The target is a bacterial AAA-ATPase-like domain-containing protein.

Target sequence: MVDDFEKDNPGFFYNPSKTFIDLYMKSGFYIAELVKRLYNSKCLKNTFPNFEERLKRILENQVCGFVPSPFIYNISTNFIFGNLSRDISRKNFVLEDTIPAAKEGKLQKLVDKYFE

Starting nanobody, the first working design, numbered sequentially along the chain: EVQLLESGGGLVQPGGSLRLSCAASGRDFELYKLAWFRQAPGKERELVSEIKRLGRTDYADSVKGRFTISRDNSKNTLYLQMNSLKPEDTAVYYCNAIRHTYDPDLDYWGQGTLVTVSS

Folding the sequences together gives this model.
């Protein structure tokens, strides 16, 4: 589905203003795949030609995640950030279990609390 | 639903200044991330500047130090102050509003205002 839409509409899915949230992160594979696709997109390369600024833009402004436990947080953020610069903030990856908010119909309130 | 209307475009000499405005109608303006995009003829649309819901800003490298984005939530208006304009800034400028949600983002665009920088 995403691959088919991207093929037919290159750049539509991967502009610097679009955001992506993983509500219940596991390994970080979804986020890491999004980072790779955004990083390699023509639109991001044109707007942020410096590769370090492009990665910082993506990780601090476009991809976000809620991680349900400290163990998964360590695994997933180490996977996503790897050897990247320590100057890149991890603020968009939040240690929070989203299930209670989902059961109460308050997911949007939780998103608004952590992401701007 | 939000409707956006840009104004303030025009013809200006290199080195000059313009101030763009984007008037928004509809509810909940303060909940939106706002941005200016531009598109020159034959080129892809590109982000110029972004101001987040809580006021943090970001700028494309090509405009840093020359352009300033701001918002006035009491007037439902987004602004772009453009200084030290260059011929390369010639484009149609678009206002964009995005409601950041856990579903797909809600995404609204204005019709654009033309800025021409020429001697």

Everything that follows is computed: the structures come from a prediction model, and the model's estimate of the interface, not an assay, decides how each design is judged.

Within the binder, the R56K change is predicted not to alter its affinity for the target. R56 sits in CDR2, where it forms a salt bridge with the target's E116 and lies near the like-charged K91. K56 keeps the positive charge but only lightly touches the target's E60 and E116. The salt bridge therefore seems to add little here, perhaps because K91 offsets it. The working design stays as it is.

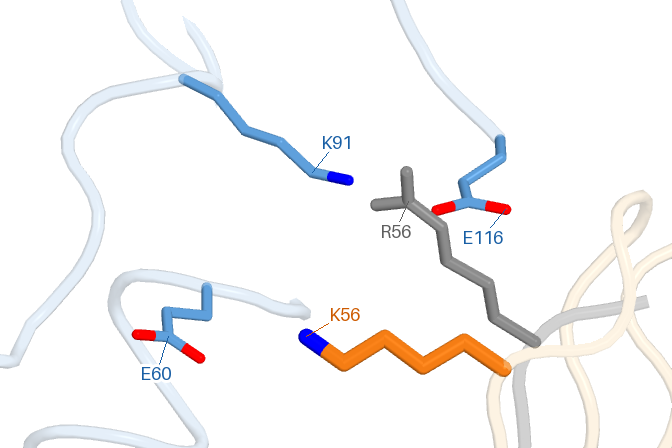
R56K in close-up, with the old side chain in gray, the new one in orange and the target's E60, K91 and E116 in blue. Each close-up shows one of several predicted models, with close polar atoms joined by dashes; the text counts only contacts that most of the models share.

Here R53N together with L54I is predicted to lower binding. Both residues are in CDR2. R53 hydrogen-bonds to the backbone of the target's D112 and F115 and packs against D112 and E116, while L54 packs against E116. In the variant, N53 and I54 each make only slight contact with E116. The shorter N53 probably cannot replace arginine's reach, but the pair leaves each mutation's share open. The working design is unchanged.

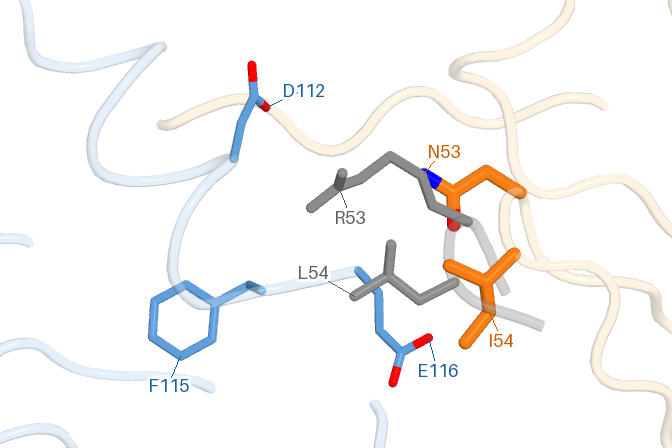
R53N and L54I in close-up, with the target's D112, F115 and E116.

For the variant carrying Y102N and D107G, the predicted strength of binding shrinks sharply. Both positions are in CDR3. Y102 packs on the target's L23, L107 and Q108, and D107 forms a salt bridge with its K18. The model does not settle on a reliable placement for this variant, so its new contacts cannot be read. Losing an aromatic ring and a negative charge together may be too much, though the design cannot say which matters more. It is set aside.

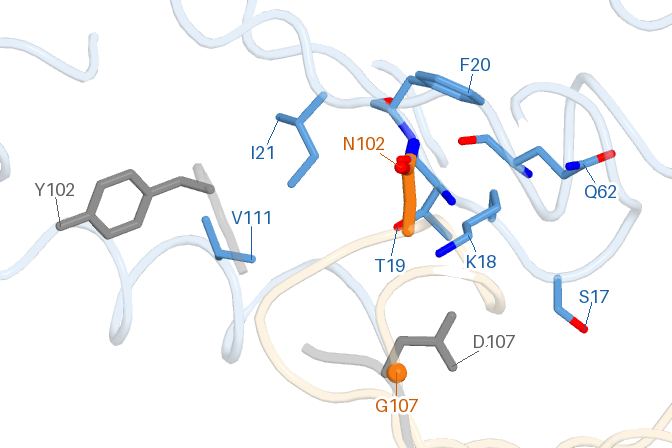
Y102N and D107G, with the variant laid onto the earlier design's pose, near target residues including K18, T19 and V111.

Within the binder, the D58S change is predicted to leave its affinity for the target about where it was. D58, in CDR2, forms a salt bridge with the target's R57; S58 replaces it with a hydrogen bond to the same residue. That remaining polar contact may be enough, since the binder's E50 also pairs with R57. The working design keeps D58.

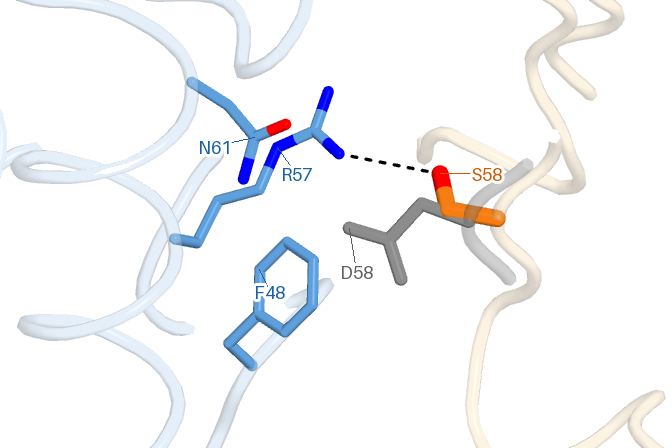
D58S in close-up, with the target's F48, R57 and N61.

Here Y59W together with D107R is predicted to lower binding severely. Y59, in CDR2, only grazes the target's F48, while D107, in CDR3, forms a salt bridge with K18. Again the model gives no dependable pose for the variant. An arginine at 107 would put a positive charge where an acid had faced the target's lysine, a likely source of repulsion, but the tryptophan's part cannot be separated out. The working design is retained.

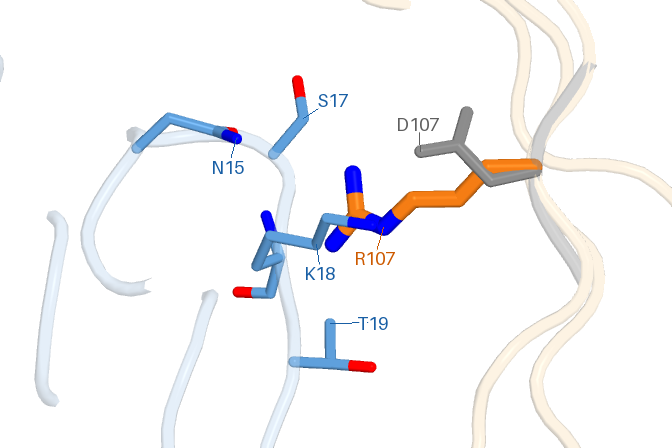
D107R, with the variant laid onto the earlier design's pose, near the target's N15, S17, K18 and T19.

For the R53M variant, the predicted strength of binding shrinks. This mutation tests the CDR2 position alone. M53 still packs on the target's E116, but the hydrogen bonds from R53 to the backbone of D112 and F115 are gone, as is its packing on D112. Methionine has length but no charge or hydrogen-bonding group to replace them, which probably explains the loss. R53 remains in the working design.

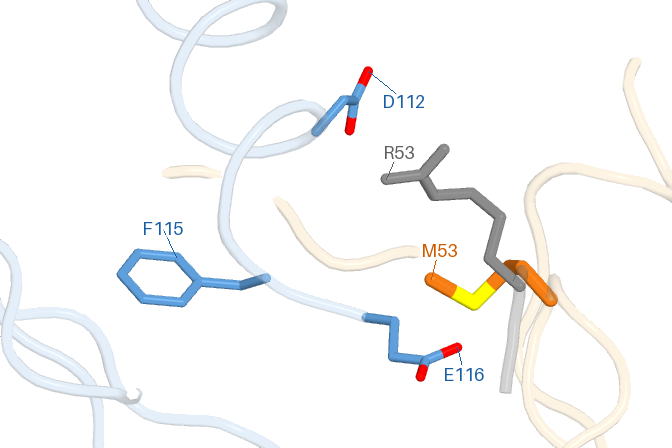
R53M in close-up, with the target's D112, F115 and E116.

Within the binder, the K52R change is predicted not to shift its affinity for the target noticeably. K52, in CDR2, hydrogen-bonds to the target's N61 and packs on E116, with the like-charged R57 nearby. R52 packs on both N61 and E116 and hydrogen-bonds to the backbone of E60, but now lies near K91. One positively charged side chain seems able to stand in for the other. The working design keeps K52.

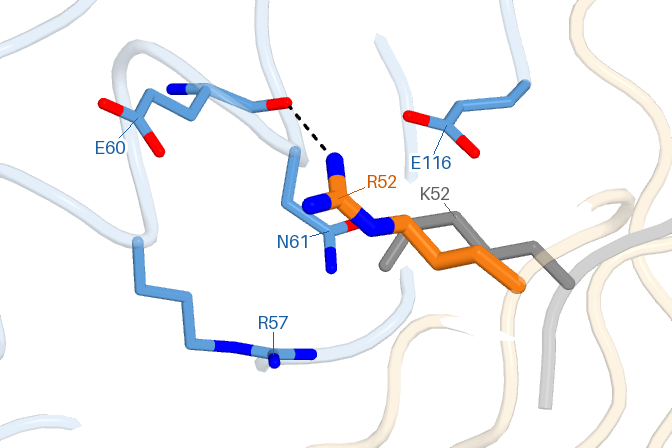
K52R in close-up, with the target's R57, E60, N61 and E116.

Here R99Y together with H100L is predicted to raise binding, and this design becomes the working one. Both positions are in CDR3. R99 packs on the target's Q108 and pairs with D112; Y99 packs on and hydrogen-bonds to both. H100 hydrogen-bonds to T19 and packs on T19, I21 and F115, whereas L100 packs on T19, I21 and V111. Both keep a backbone hydrogen bond to Q108. Leucine probably suits the nonpolar I21 and V111 better than histidine, though the gain belongs to the pair.

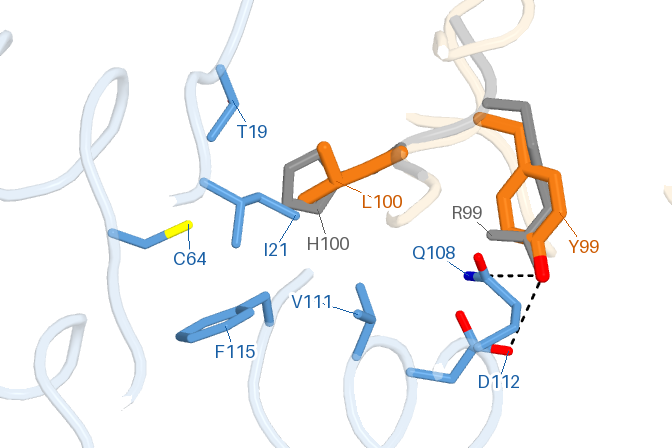
R99Y and H100L in close-up, with target residues including T19, I21, Q108, V111 and D112.

For the D58F variant, the predicted strength of binding grows, and it becomes the new working design. The salt bridge from D58 to the target's R57 disappears, and F58 packs on F48 instead. Contact between two aromatic side chains is a plausible reason for the gain, especially as E50 still pairs with R57. The binder's framework residue E44 also gains contacts with N46.

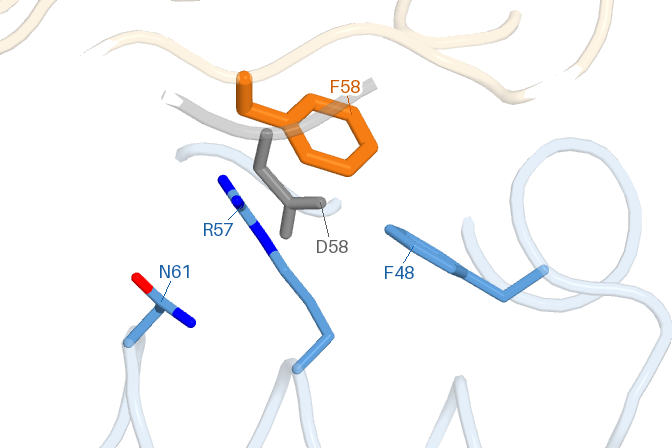
D58F in close-up, with the target's F48, R57 and N61.

Within the binder, the E50R change is predicted to decrease its affinity for the target greatly. E50, in CDR2, forms a salt bridge with the target's R57. R50 loses it and only brushes S17 and N61. Placing a positive charge close to the target's arginine likely causes repulsion. The working design keeps E50.

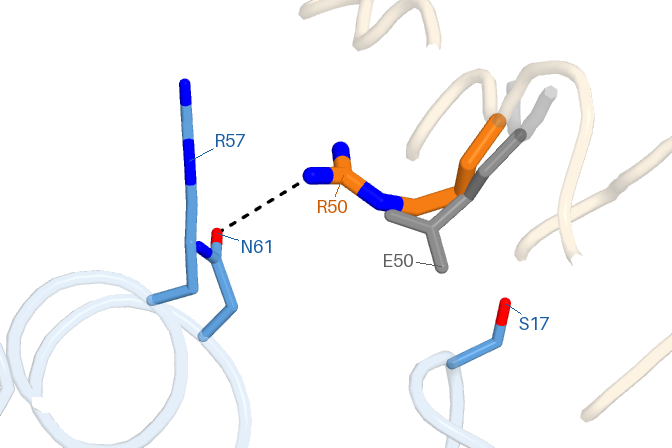
E50R in close-up, with the target's S17, R57 and N61.

Here F58Q is predicted to lower binding. F58 packs on the target's F48; Q58 turns to polar partners and hydrogen-bonds to R57 and N61. Those new bonds do not appear to make up for the lost aromatic contact. The binder's E44 also loses its contacts with N46. F58 stays in the working design.

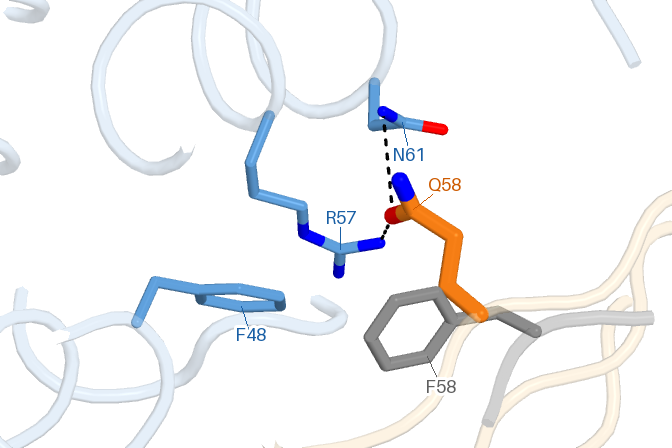
F58Q in close-up, with the target's F48, R57 and N61.

For the Y102W variant, the predicted strength of binding persists. Y102 packs on the target's L23, L107 and Q108, and its backbone hydrogen-bonds to Q108. W102 keeps all the packing but loses the backbone bond. Another large aromatic side chain seems to serve equally well here. The working design keeps Y102.

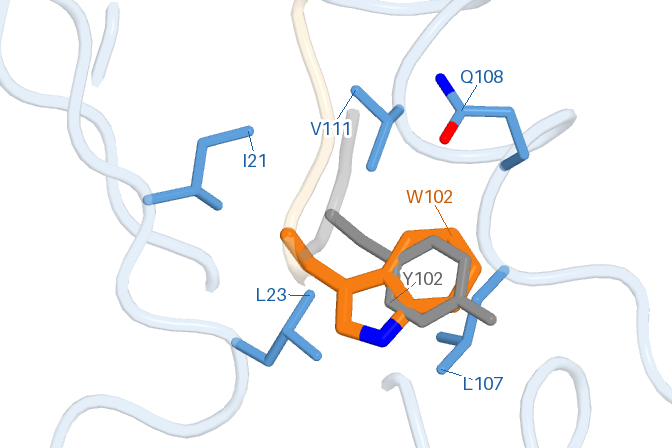
Y102W in close-up, with target residues including L23, L107 and Q108.

Within the binder, the F58D and Y99L changes together are predicted to decrease its affinity for the target greatly. D58 restores the salt bridge with the target's R57 but gives up packing on F48. In CDR3, Y99 only grazes Q108 in the working design, and L99 makes no steady contact at all. Losing the aromatic contact at 58 probably contributes, but the pair does not show how much. The working design is kept.

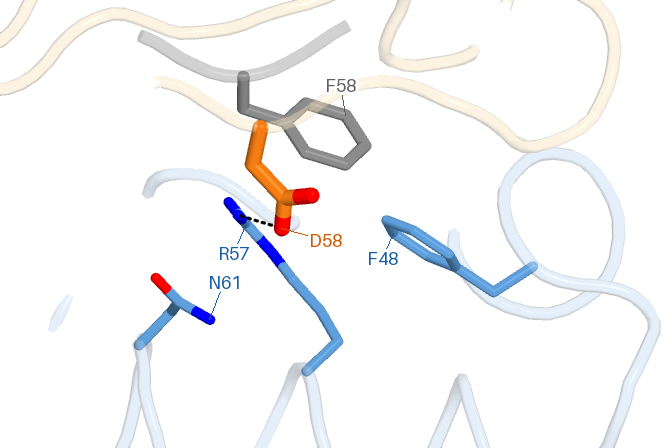
F58D in close-up, with the target's F48, R57 and N61.

Here Y102R is predicted to keep binding steady. R102 still packs on the target's L107 and retains the backbone hydrogen bond to Q108, but no longer packs on L23 or Q108. Arginine's long side chain may preserve enough contact, and Y99 regains hydrogen bonds to Q108 and D112. The working design again keeps Y102.

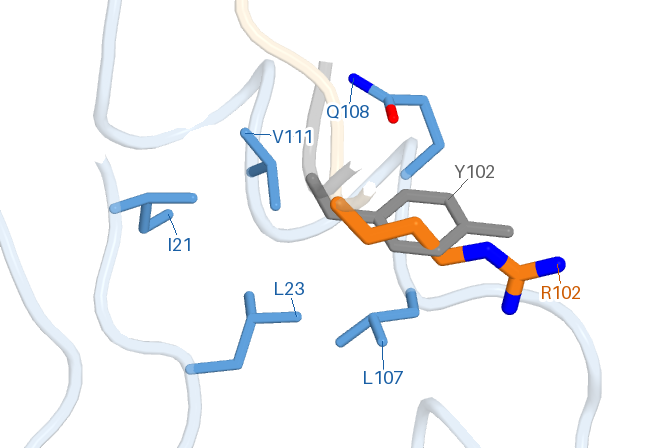
Y102R in close-up, with target residues including L23, L107 and Q108.

For the I98V variant, the predicted strength of binding grows, and it becomes the working design. I98, in CDR3, packs on the target's S17 and K18; V98 packs on S17 alone. Elsewhere, the binder's N96 gains a hydrogen bond to S17, and Y102 gains packing on V111. The smaller valine may let these neighbors settle more closely, but the contacts do not prove it.

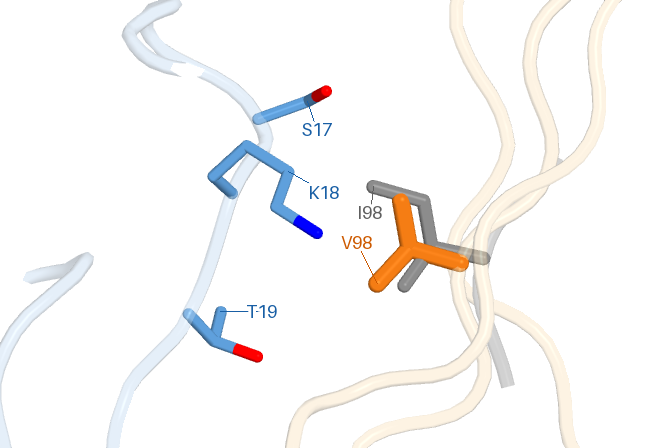
I98V in close-up, with the target's S17, K18 and T19.

Within the binder, the E50Q change is predicted to decrease its affinity for the target greatly. Q50 still hydrogen-bonds to the target's R57 and packs on S17, but it has no charge, so the salt bridge is lost. That charge is probably what R57 requires. E50 remains in the working design.

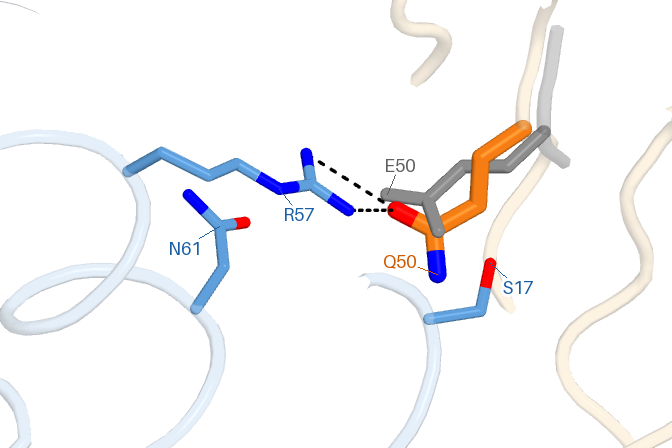
E50Q in close-up, with the target's S17, R57 and N61.

Here L54M together with F58L is predicted to lower binding. Both positions are in CDR2. L54 packs on the target's E116, and M54 only skims it. F58 packs on F48, while L58 loses that contact and lightly touches R57. Leucine is greasy but not aromatic, which may be why it does not hold F48; the two mutations' effects remain entangled. The working design is unchanged.

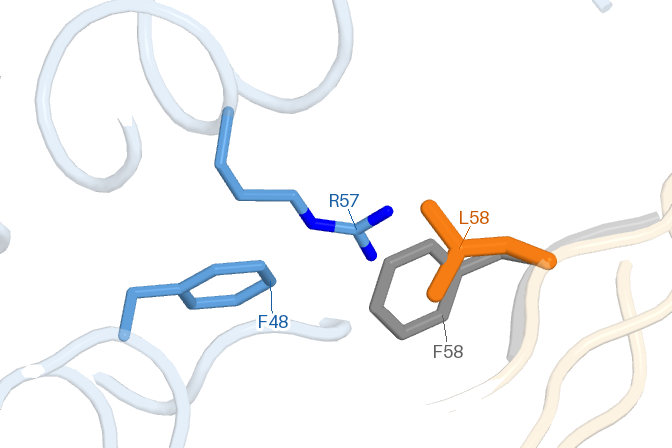
F58L in close-up, with the target's F48 and R57.

For the variant carrying L54E and Y99F, the predicted strength of binding shrinks. E54 places a negative charge near the target's E116, where L54 had packed. F99 grazes Q108 much as Y99 did. Repulsion between the two acids is the likelier cause, though the pairing leaves some doubt. The working design is retained.

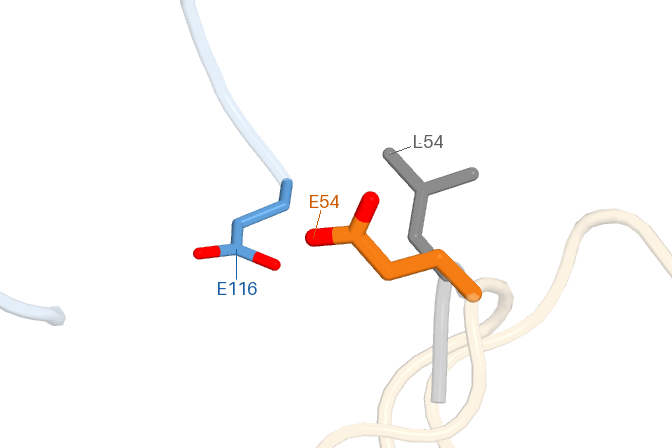
L54E in close-up, with the target's E116.

Within the binder, the D105Q change is predicted not to alter its affinity for the target appreciably. D105, in CDR3, forms a salt bridge with the target's K18 and hydrogen-bonds to T19 and its backbone. Q105 loses the salt bridge but keeps the bonds to T19, which may be the more useful part. The working design keeps D105.

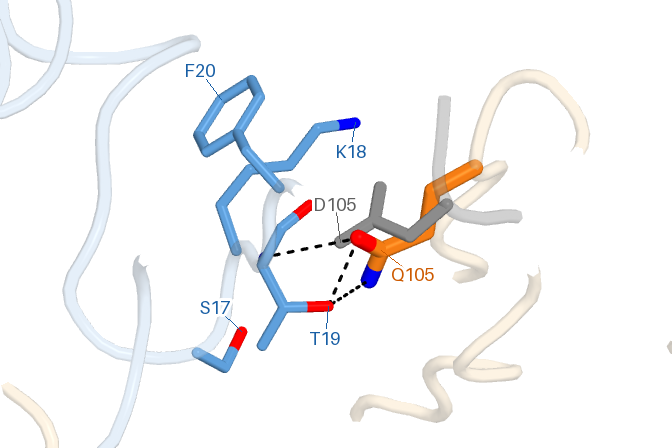
D105Q in close-up, with the target's S17, K18, T19 and F20.

The best design overall is therefore the one carrying D58F, I98V, R99Y and H100L, and its predicted binding is far stronger than the starting nanobody's: EVQLLESGGGLVQPGGSLRLSCAASGRDFELYKLAWFRQAPGKERELVSEIKRLGRTFYADSVKGRFTISRDNSKNTLYLQMNSLKPEDTAVYYCNAVYLTYDPDLDYWGQGTLVTVSS

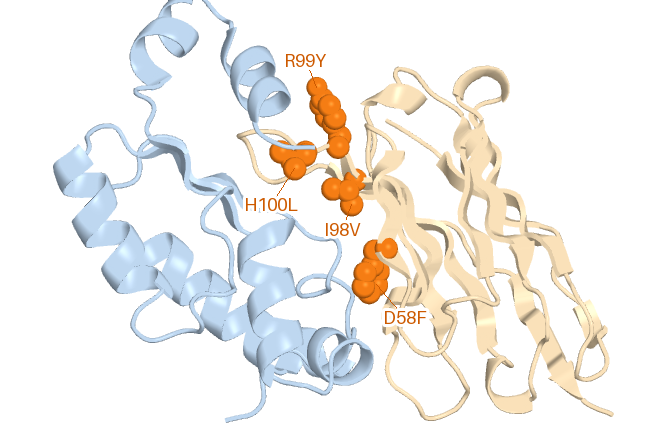
The whole final complex, with the target in pale blue, the binder in pale orange and the side chains that differ from the start as orange spheres.

For this target, the predictions favor an acid at binder position 50 to face R57; neither a neutral glutamine nor a positive arginine substitutes. They favor arginine at 53, whose side chain reaches the backbone of D112 and F115, and phenylalanine at 58 to pack on F48. In the improved background, polar, acidic or nonaromatic replacements at 58 all fare worse, though the last two were tested only alongside other mutations.

In CDR3, valine at 98 is favored over isoleucine, and tyrosine at 99 with leucine at 100 works as a pair. Position 102 accepts tyrosine, tryptophan or arginine, and 105 accepts aspartate or glutamine, both of which hydrogen-bond to T19. Positions 52 and 56 tolerate exchange between lysine and arginine.

Leucine at 54 and aspartate at 107 are best kept, but with less certainty, because each was changed only in combination. The main things to avoid are positive charge beside R57 at position 50, loss of arginine's hydrogen bonds at 53, and, more tentatively, negative charge beside E116 at 54.